# A minibinder against the DUF6879 domain-containing protein of Pilimelia anulata

The starting design is an 81-residue helical minibinder that sets nonpolar side chains against the target's Pro33 and Phe36. Around them, its charged residues pair with the target's Arg7, Glu37 and Asp55, among others.

Target sequence: MLHEVDRDEFVARYSAIEREWVHMELRDFYGVPGDFEAFAQWRRGEPVDNSYLDDWHALVSRLSGEGKSLRRIKVVCEPLGEYHRFSYETIDDIVRAGEPTRWCGRDKLTALRLPATDFYVLDQRTAMFLHYDGQGVVSKRLVTEDPELVRFCRAVFEDVWPLATDHHDYRPRI

Starting design: NPLRRVFTPEELEYFYRLLERSDPSEVSQLERALERRLRRLEASGDDSPETRAKIAALRVLLEIIREFKATGKRSFSFDER

Modelled complex:
Amino acid sequence: MLHEVDRDEFVARYSAIEREWVHMELRDFYGVPGDFEAFAQWRRGEPVDNSYLDDWHALVSRLSGEGKSLRRIKVVCEPLGEYHRFSYETIDDIVRAGEPTRWCGRDKLTALRLPATDFYVLDQRTAMFLHYDGQGVVSKRLVTEDPELVRFCRAVFEDVWPLATDHHDYRPRI
Amino acid sequence: NPLRRVFTPEELEYFYRLLERSDPSEVSQLERALERRLRRLEASGDDSPETRAKIAALRVLLEIIREFKATGKRSFSFDER
């Protein structure tokens, strides 16, 4: 039902979508090796350019340019922690490249049933999950084509989307 | 330790933890991305303190990544601070 894949397979799957992904991020912090230098410089008050996102920007630009739909929700606790303050300041070019992103305060989701961790739903057919360790680093990647799980994750995304605020309209606390 | 002048011991410890938990392909992709960024900055002709700091940071991270790939070990001990 759920099976584990490595990073290369996970990346290959979302890079090869036919029509769309929806992507739900549920954590206040992510330990991503590619963010490390930019985030460290941001924390010191140093200027940060977006070049650490070049590979993601290229992927998003290609998929969007092929007419594919890439939607993302960032569920966050406010006042924003440092990681999401950094993210808020640096993702504008990704959104403009073709990944519409909305922000949702976790307190708006109190009574909702949510998956336990971050997920993608690809082409309404495949659900993929990212599990994290206590330091925010990905520890396991799971994939399923079980229609019940796929439908559940997609419905959660669609229920939250209208509650979330478009990135360009979002005015985070602190 | 010259690495501590660019990053704190806590930052370096965290970076090593990220590398240790990453797939080899992710580490190699990161290495290539940092090399591209470093080459661009070095070719820019920008000698500002900000650009110098970015160049220094990228060189430190590349040194760490290359040693880690070659040995599977950290290139420094945070106990040396």
């Amino acid at each position: 039902m759920l099976h584990e894949v490595d990073r290369d397979e996970f990346v290959a799957r979302y890079s090869a979508i036919e029509r769309e992904w929806v992507h739900m991020e549920l954590r206040d912090f992510y330990g991503v090796p590619g963010d490390f230098e930019a985030f460290a410089q941001w924390r010191r008050g140093e200027p940060v350019d977006n070049s650490y996102l070049d590979d993601w920007h290229a992927l998003v630009s290609r998929l969007s340019g092929e007419g594919k739909s890439l939607r993302r929700i960032k569920v966050v606790c406010e006042p924003l922690g440092e990681y999401h303050r950094f993210s808020y300041e640096t993702i504008d070019d990704i959104v403009r490249a073709g990944e519409p992103t909305r922000w949702c305060g976790r307190d708006k989701l109190t009574a909702l049933r949510l998956p336990a961790t971050d997920f993608y739903v690809l082409d309404q057919r495949t659900a993929m999950f990212l599990h994290y360790d206590g330091q925010g680093v990905v520890s396991k990647r799971l994939v399923t084509e079980d229609p019940e799980l796929v439908r559940f994750c997609r419905a959660v995304f669609e229920d939250v989307w209208p509650l979330a605020t478009d990135h360009h309209d979002y005015r985070p606390r602190i | 330790n010259p690495l501590r002048r660019v990053f704190t011991p806590e930052e370096l410890e965290y970076f090593y933890r990220l590398l240790e938990r990453s797939d080899p392909s992710e580490v190699s992709q990161l290495e290539r991305a940092l090399e591209r960024r470093l080459r661009r900055l070095e070719a820019s002709g920008d000698d500002s303190p900000e650009t110098r700091a970015k160049i220094a940071a990228l060189r430190v991270l590349l040194e760490i990544i290359r040693e880690f790939k070659a040995t599977g070990k950290r290139s420094f001990s945070f106990d040396e601070r």

All structures and outcomes here come from comparing computed models of the interface, not from measurement. Each round makes replacements in the template, meaning the best design so far. Target residues are marked as such, and all others belong to the binder.

## Helix 3 and the target's acidic edge

Round 1 puts histidine in place of Arg37, which forms a salt bridge with target Glu37 and touches target Ser51 and Tyr52. The design ranks about level with the template and is not kept. Histidine hydrogen-bonds to target Glu37 and Asp49, perhaps making up for the lost contacts.

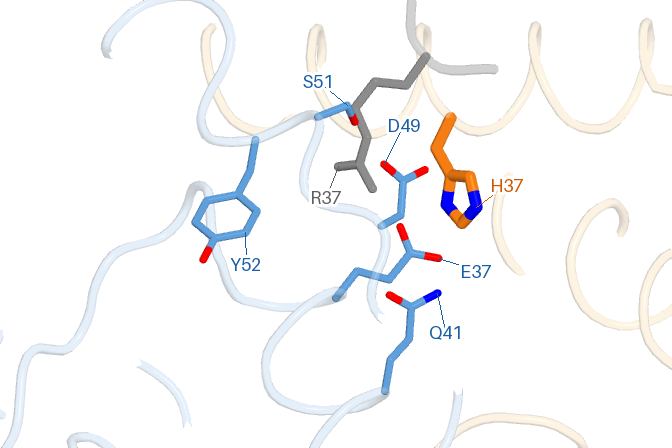
Histidine (orange) in place of Arg37 (gray), with target Glu37, Asp49, Ser51 and Tyr52 in blue. These views use one predicted model apiece and draw its polar contacts as dashes; the text goes by what most predictions agree on, which may be fewer bonds.

Round 2 tries tyrosine in place of Arg36, the salt-bridge partner of target Asp55. Predicted affinity falls. Tyrosine finds no lasting contact, and Gln29 also loses its hydrogen bond to that aspartate, so leaving the acid unpaired is the likely cost.

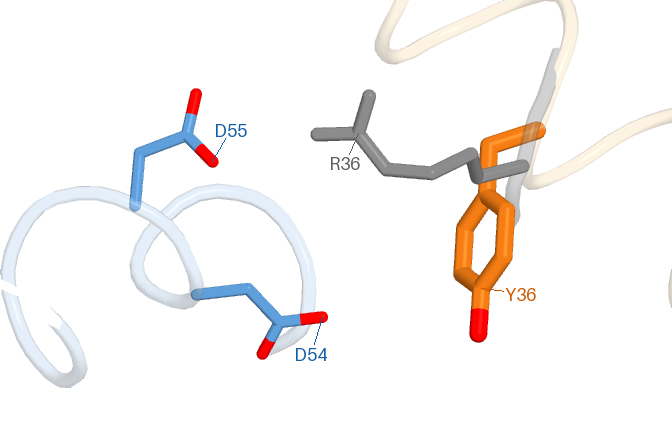
Tyrosine in place of Arg36, with target Asp54 and Asp55.

Round 3 combines lysine in place of Leu18 with tryptophan in place of Glu26. The leucine lies against target Gly31, Pro33 and Phe36, while the glutamate touches target Pro33 and pairs with target Arg7. Predicted binding is far weaker, and the binder cannot be placed reliably. Burying a charge or trading a salt bridge for a bulky ring could each be responsible.

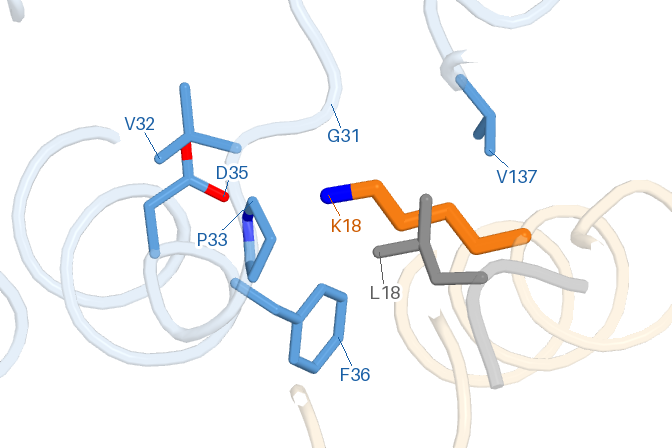
Lysine in place of Leu18, with target Gly31, Pro33 and Phe36.

Round 4 brings valine in place of Arg37 and alanine in place of Arg39. Arg37 contacts target Glu37, Ser51 and Tyr52, whereas Arg39 has no regular partner. The design ranks far higher and becomes the template.

Valine rests against target Glu37 and Asp49, and Ala39 stays clear of the interface. Elsewhere, Glu11 moves to target Arg43, Tyr14 reaches target Gly31 and Arg17 meets target Gln135. A compact side chain at 37 may let the binder settle differently, though neither replacement is tested alone.

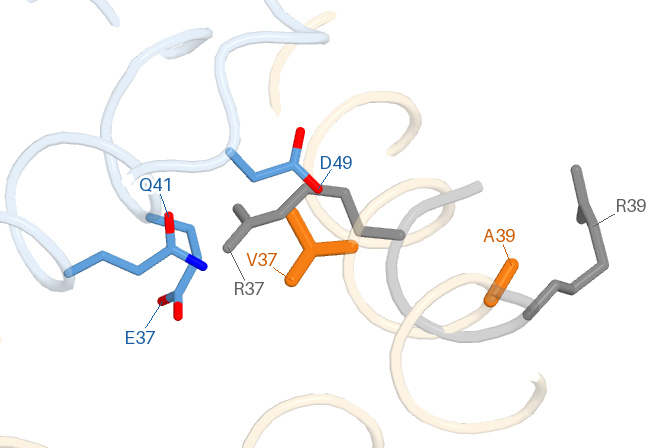
Valine in place of Arg37 and alanine in place of Arg39, with target Glu37, Gln41 and Asp49 and the old binder overlaid on the new pose.

## The patch around target Pro33 and Phe36

Round 5 puts lysine in place of Leu30, which now touches target Pro33 and Phe36. Predicted affinity falls steeply. No dependable binding arrangement emerges, probably because a charged amine is poorly suited to contact with these nonpolar rings.

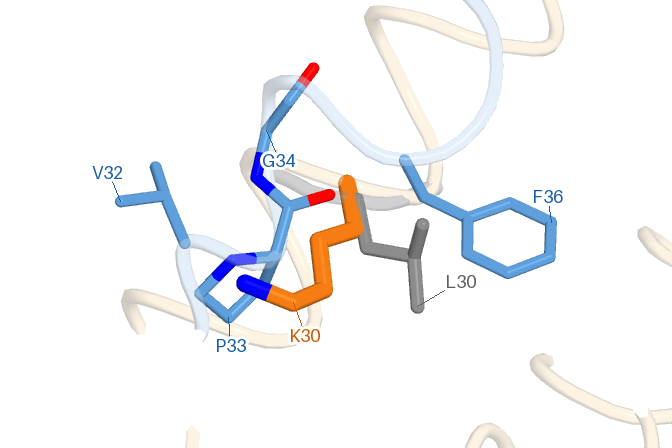
Lysine in place of Leu30, overlaid on the earlier pose, with target Pro33 and Phe36.

Round 6 takes glutamate in place of Phe7 and tyrosine in place of Arg36. Phe7 leans on target Phe36 and Ala40, and Arg36 now only grazes target Ser51 and Tyr52. The pair ranks far lower, with the binder's position uncertain. Swapping a ring for an acid near target Glu37 is a plausible cause, but the tyrosine may contribute.

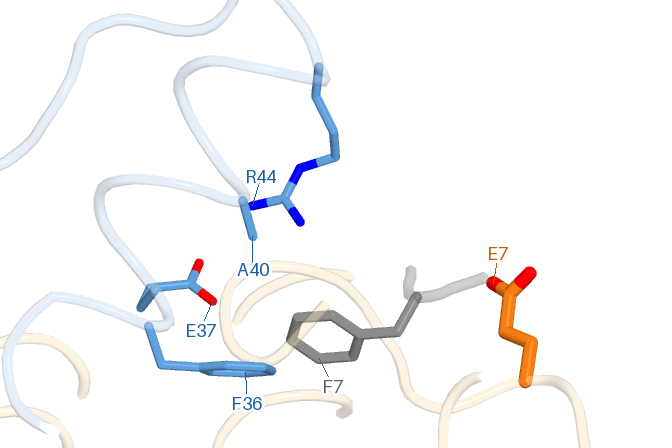
Glutamate in place of Phe7, overlaid on the earlier pose, with target Phe36, Glu37 and Ala40.

In round 7, leucine stands in place of Phe15 and isoleucine in place of Glu26. Phe15 contacts target Phe36, while Glu26 touches target Arg7 and Pro33 and pairs with target Arg141. Predicted binding is much weaker. The model offers no trustworthy placement, which could reflect lost aromatic packing, the lost salt bridge or both.

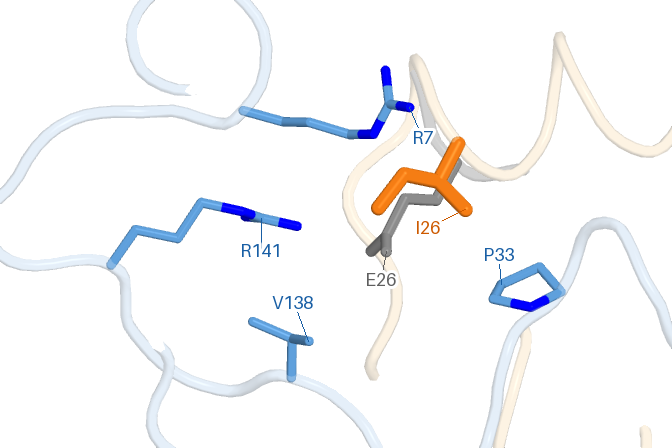
Isoleucine in place of Glu26, overlaid on the earlier pose, with target Arg7, Pro33 and Arg141.

Round 8 uses tyrosine in place of Phe15, against target Phe36, and phenylalanine in place of Arg36, at the fringe of target Ser51 and Tyr52. Predicted affinity falls sharply, and the complex is poorly defined. The added hydroxyl may not fit the nonpolar patch, although its effect cannot be separated from the change at 36.

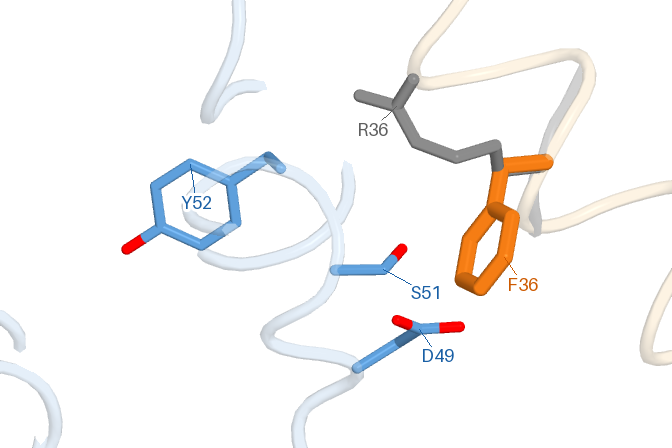
Phenylalanine in place of Arg36, overlaid on the earlier pose, with target Asp49, Ser51 and Tyr52.

## Helix 4 and the binder's loops

Round 9 tries arginine in place of Lys54, which forms a salt bridge with target Glu46. This design ranks lower. The bridge survives, but the larger side chain comes close to target Arg44, suggesting repulsion between like charges.

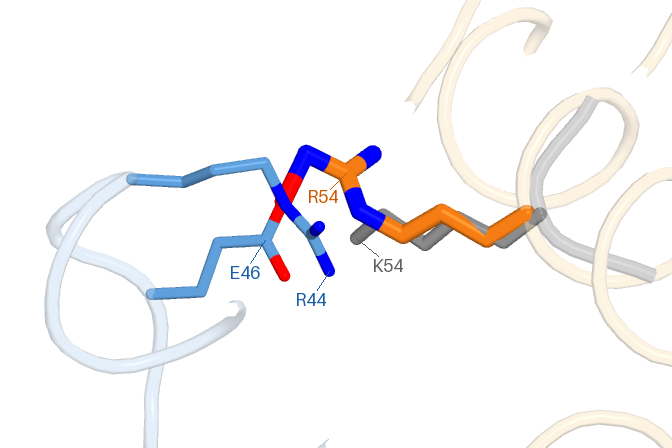
Arginine in place of Lys54, with target Arg44 and Glu46.

Round 10 pairs tyrosine in place of Phe7, which touches target Phe36 and Ala40, with alanine in place of Lys54, the partner of target Glu46. Predicted affinity is essentially unchanged, and the template stays. Tyrosine keeps the packing and hydrogen-bonds to target Glu37, while alanine gives up the salt bridge, so a gain and a loss may cancel.

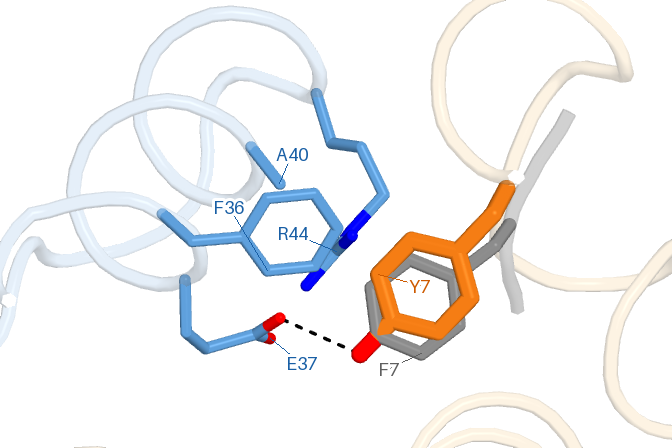
Tyrosine in place of Phe7, with target Phe36, Glu37 and Ala40.

Round 11 puts glutamine in place of Asp23, which lies against target Arg7 and pairs with target Arg141. The ranking holds steady, and the replacement is not kept. Glutamine touches target Asp6 and hydrogen-bonds to the backbone of target Arg7, apparently a fair exchange for the salt bridge.

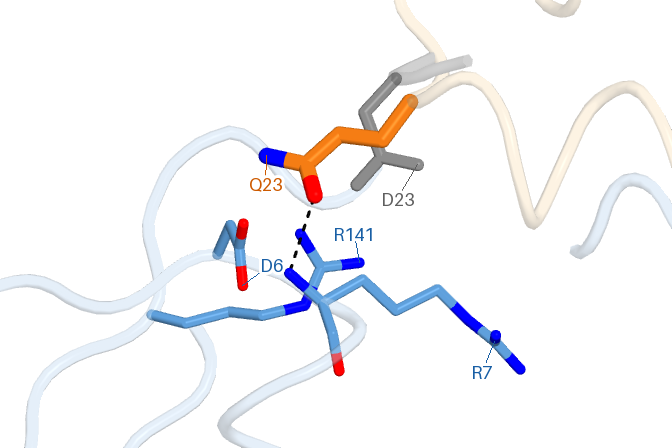
Glutamine in place of Asp23, with target Asp6, Arg7 and Arg141.

Round 12 tests tyrosine in place of Phe7 alone, at the contact with target Phe36 and Ala40. Predicted affinity rises, and this becomes the template. The ring retains both contacts and adds packing and a hydrogen bond with target Glu37, which likely explain the gain. By comparison, removing Lys54 in round 10 appears to carry a cost that masks this benefit.

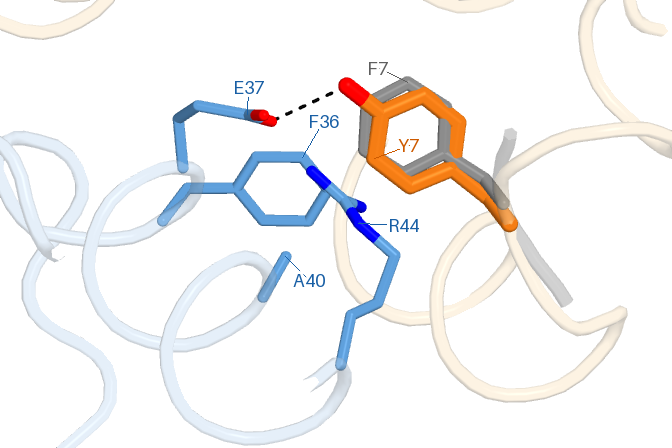
Tyrosine in place of Phe7, with target Phe36, Glu37, Ala40 and Arg44.

## The faces of helices 2 and 3

Round 13 puts valine in place of Arg32, which pairs with target Asp55 in the new template. Predicted binding is about as strong, and the template is retained. Valine has no lasting target contact, so this salt bridge seems dispensable.

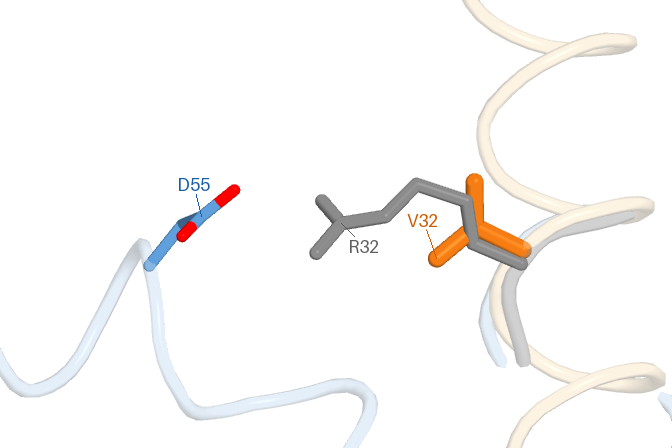
Valine in place of Arg32, with target Asp55.

Round 14 introduces aspartate in place of both Glu11, which pairs with target Arg43, and Gln29, which skims target Arg7 and Gly34. The design ranks far lower. Asp11 keeps its salt bridge and Asp29 gains one with target Arg7, so their own contacts do not explain the result. Tyr14 loses target Gly31 and Leu18 loses target Phe36, hinting that the central packing is disturbed.

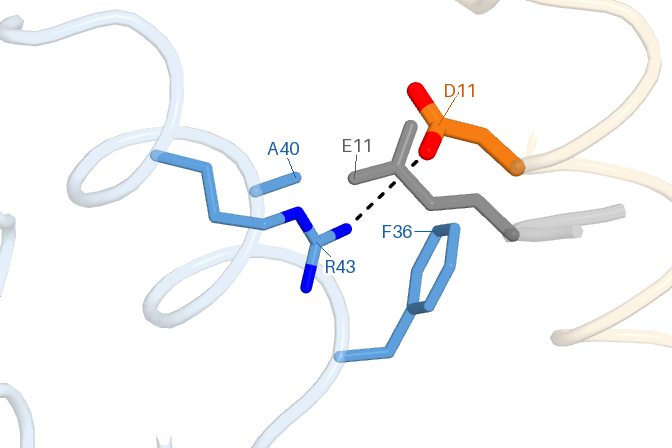
Aspartate in place of Glu11, with target Phe36, Ala40 and Arg43.

Round 15 tries lysine in place of Arg36, now paired with target Asp54 and hydrogen-bonded to the backbone of target Ser51. Predicted affinity hardly moves, so arginine stays. Lysine reproduces both interactions, suggesting that either long, positive side chain serves.

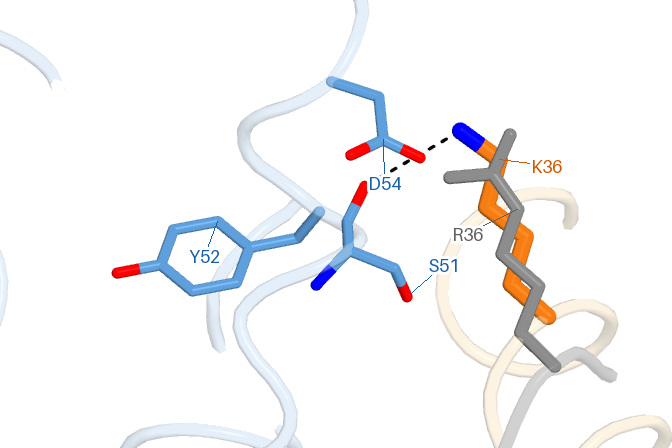
Lysine in place of Arg36, with target Ser51, Tyr52 and Asp54.

Round 16 has serine in place of Ala33, which brushes target Gly34 and Tyr52. It ranks alongside the template and is not adopted. Serine hydrogen-bonds to the backbone of target Gly34, but Arg17 loses its hydrogen bond and Arg32 its salt bridge, possibly offsetting the addition.

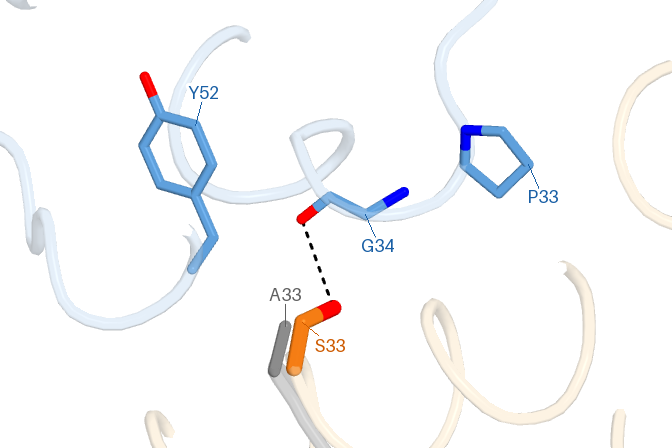
Serine in place of Ala33, with target Pro33, Gly34 and Tyr52.

Round 17 puts valine in place of Arg40, the salt-bridge partner of target Asp49. Predicted binding is much the same, and the template stands. Valine scarcely reaches the aspartate, implying that this charge pair adds little.

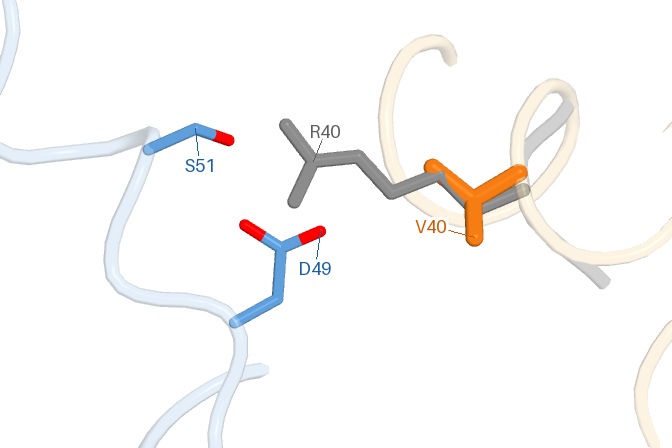
Valine in place of Arg40, with target Asp49 and Ser51.

Round 18 tries glutamate in place of Leu18, which sits against target Gly31, Pro33 and Phe36. Predicted affinity falls a long way, and the binder has no reliable placement. Together with round 3, this suggests that the site accommodates neither charge well.

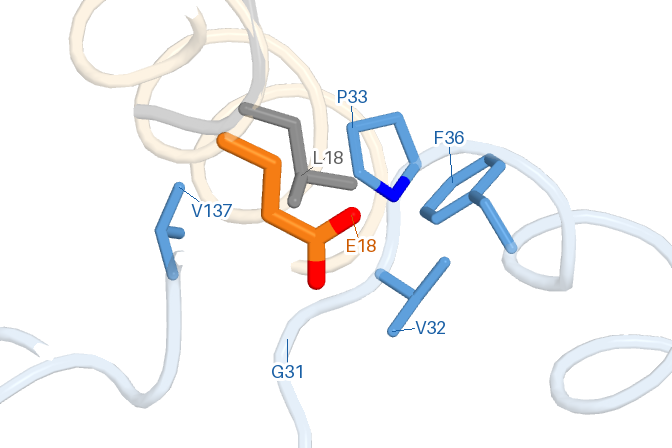
Glutamate in place of Leu18, with target Gly31, Pro33 and Phe36.

## The whole interface

The best design is the template from round 12, with tyrosine in place of Phe7, valine in place of Arg37 and alanine in place of Arg39. It ranks far higher than the start, and its interface is predicted with confidence.

Final design: NPLRRVYTPEELEYFYRLLERSDPSEVSQLERALERVLARLEASGDDSPETRAKIAALRVLLEIIREFKATGKRSFSFDER

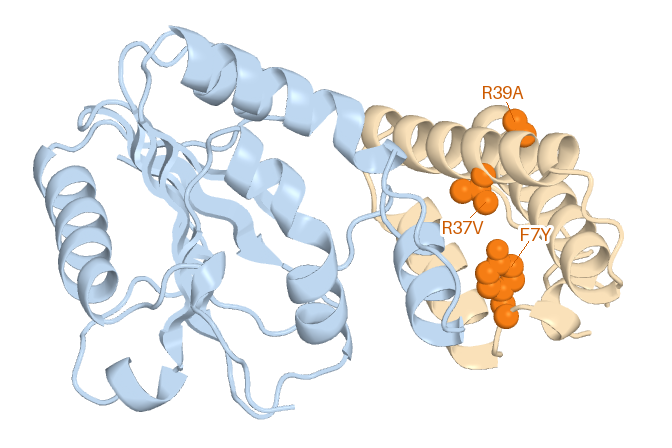
The final complex, with the target pale blue, the binder pale orange and the side chains that differ from the start as orange spheres.

The predictions favor a nonpolar core over target Pro33 and Phe36, built from leucines at 18 and 30 and aromatic rings at 7, 14 and 15. Tyrosine suits position 7, where it can also hydrogen-bond to target Glu37. Valine at 37 and alanine at 39 are favored as a pair.

Around that core, the favored designs keep glutamates at 11 and 26 facing target arginines, lysine at 54, and arginine or lysine at 36. The evidence for 11, 15 and 26 comes only from paired replacements, and position 14 is untested. The salt bridges from 23, 32 and 40 can each be given up with little predicted effect. The predictions argue against aromatics at 36, arginine at 54, aspartates at 11 and 29 together and, above all, charged side chains in the nonpolar core.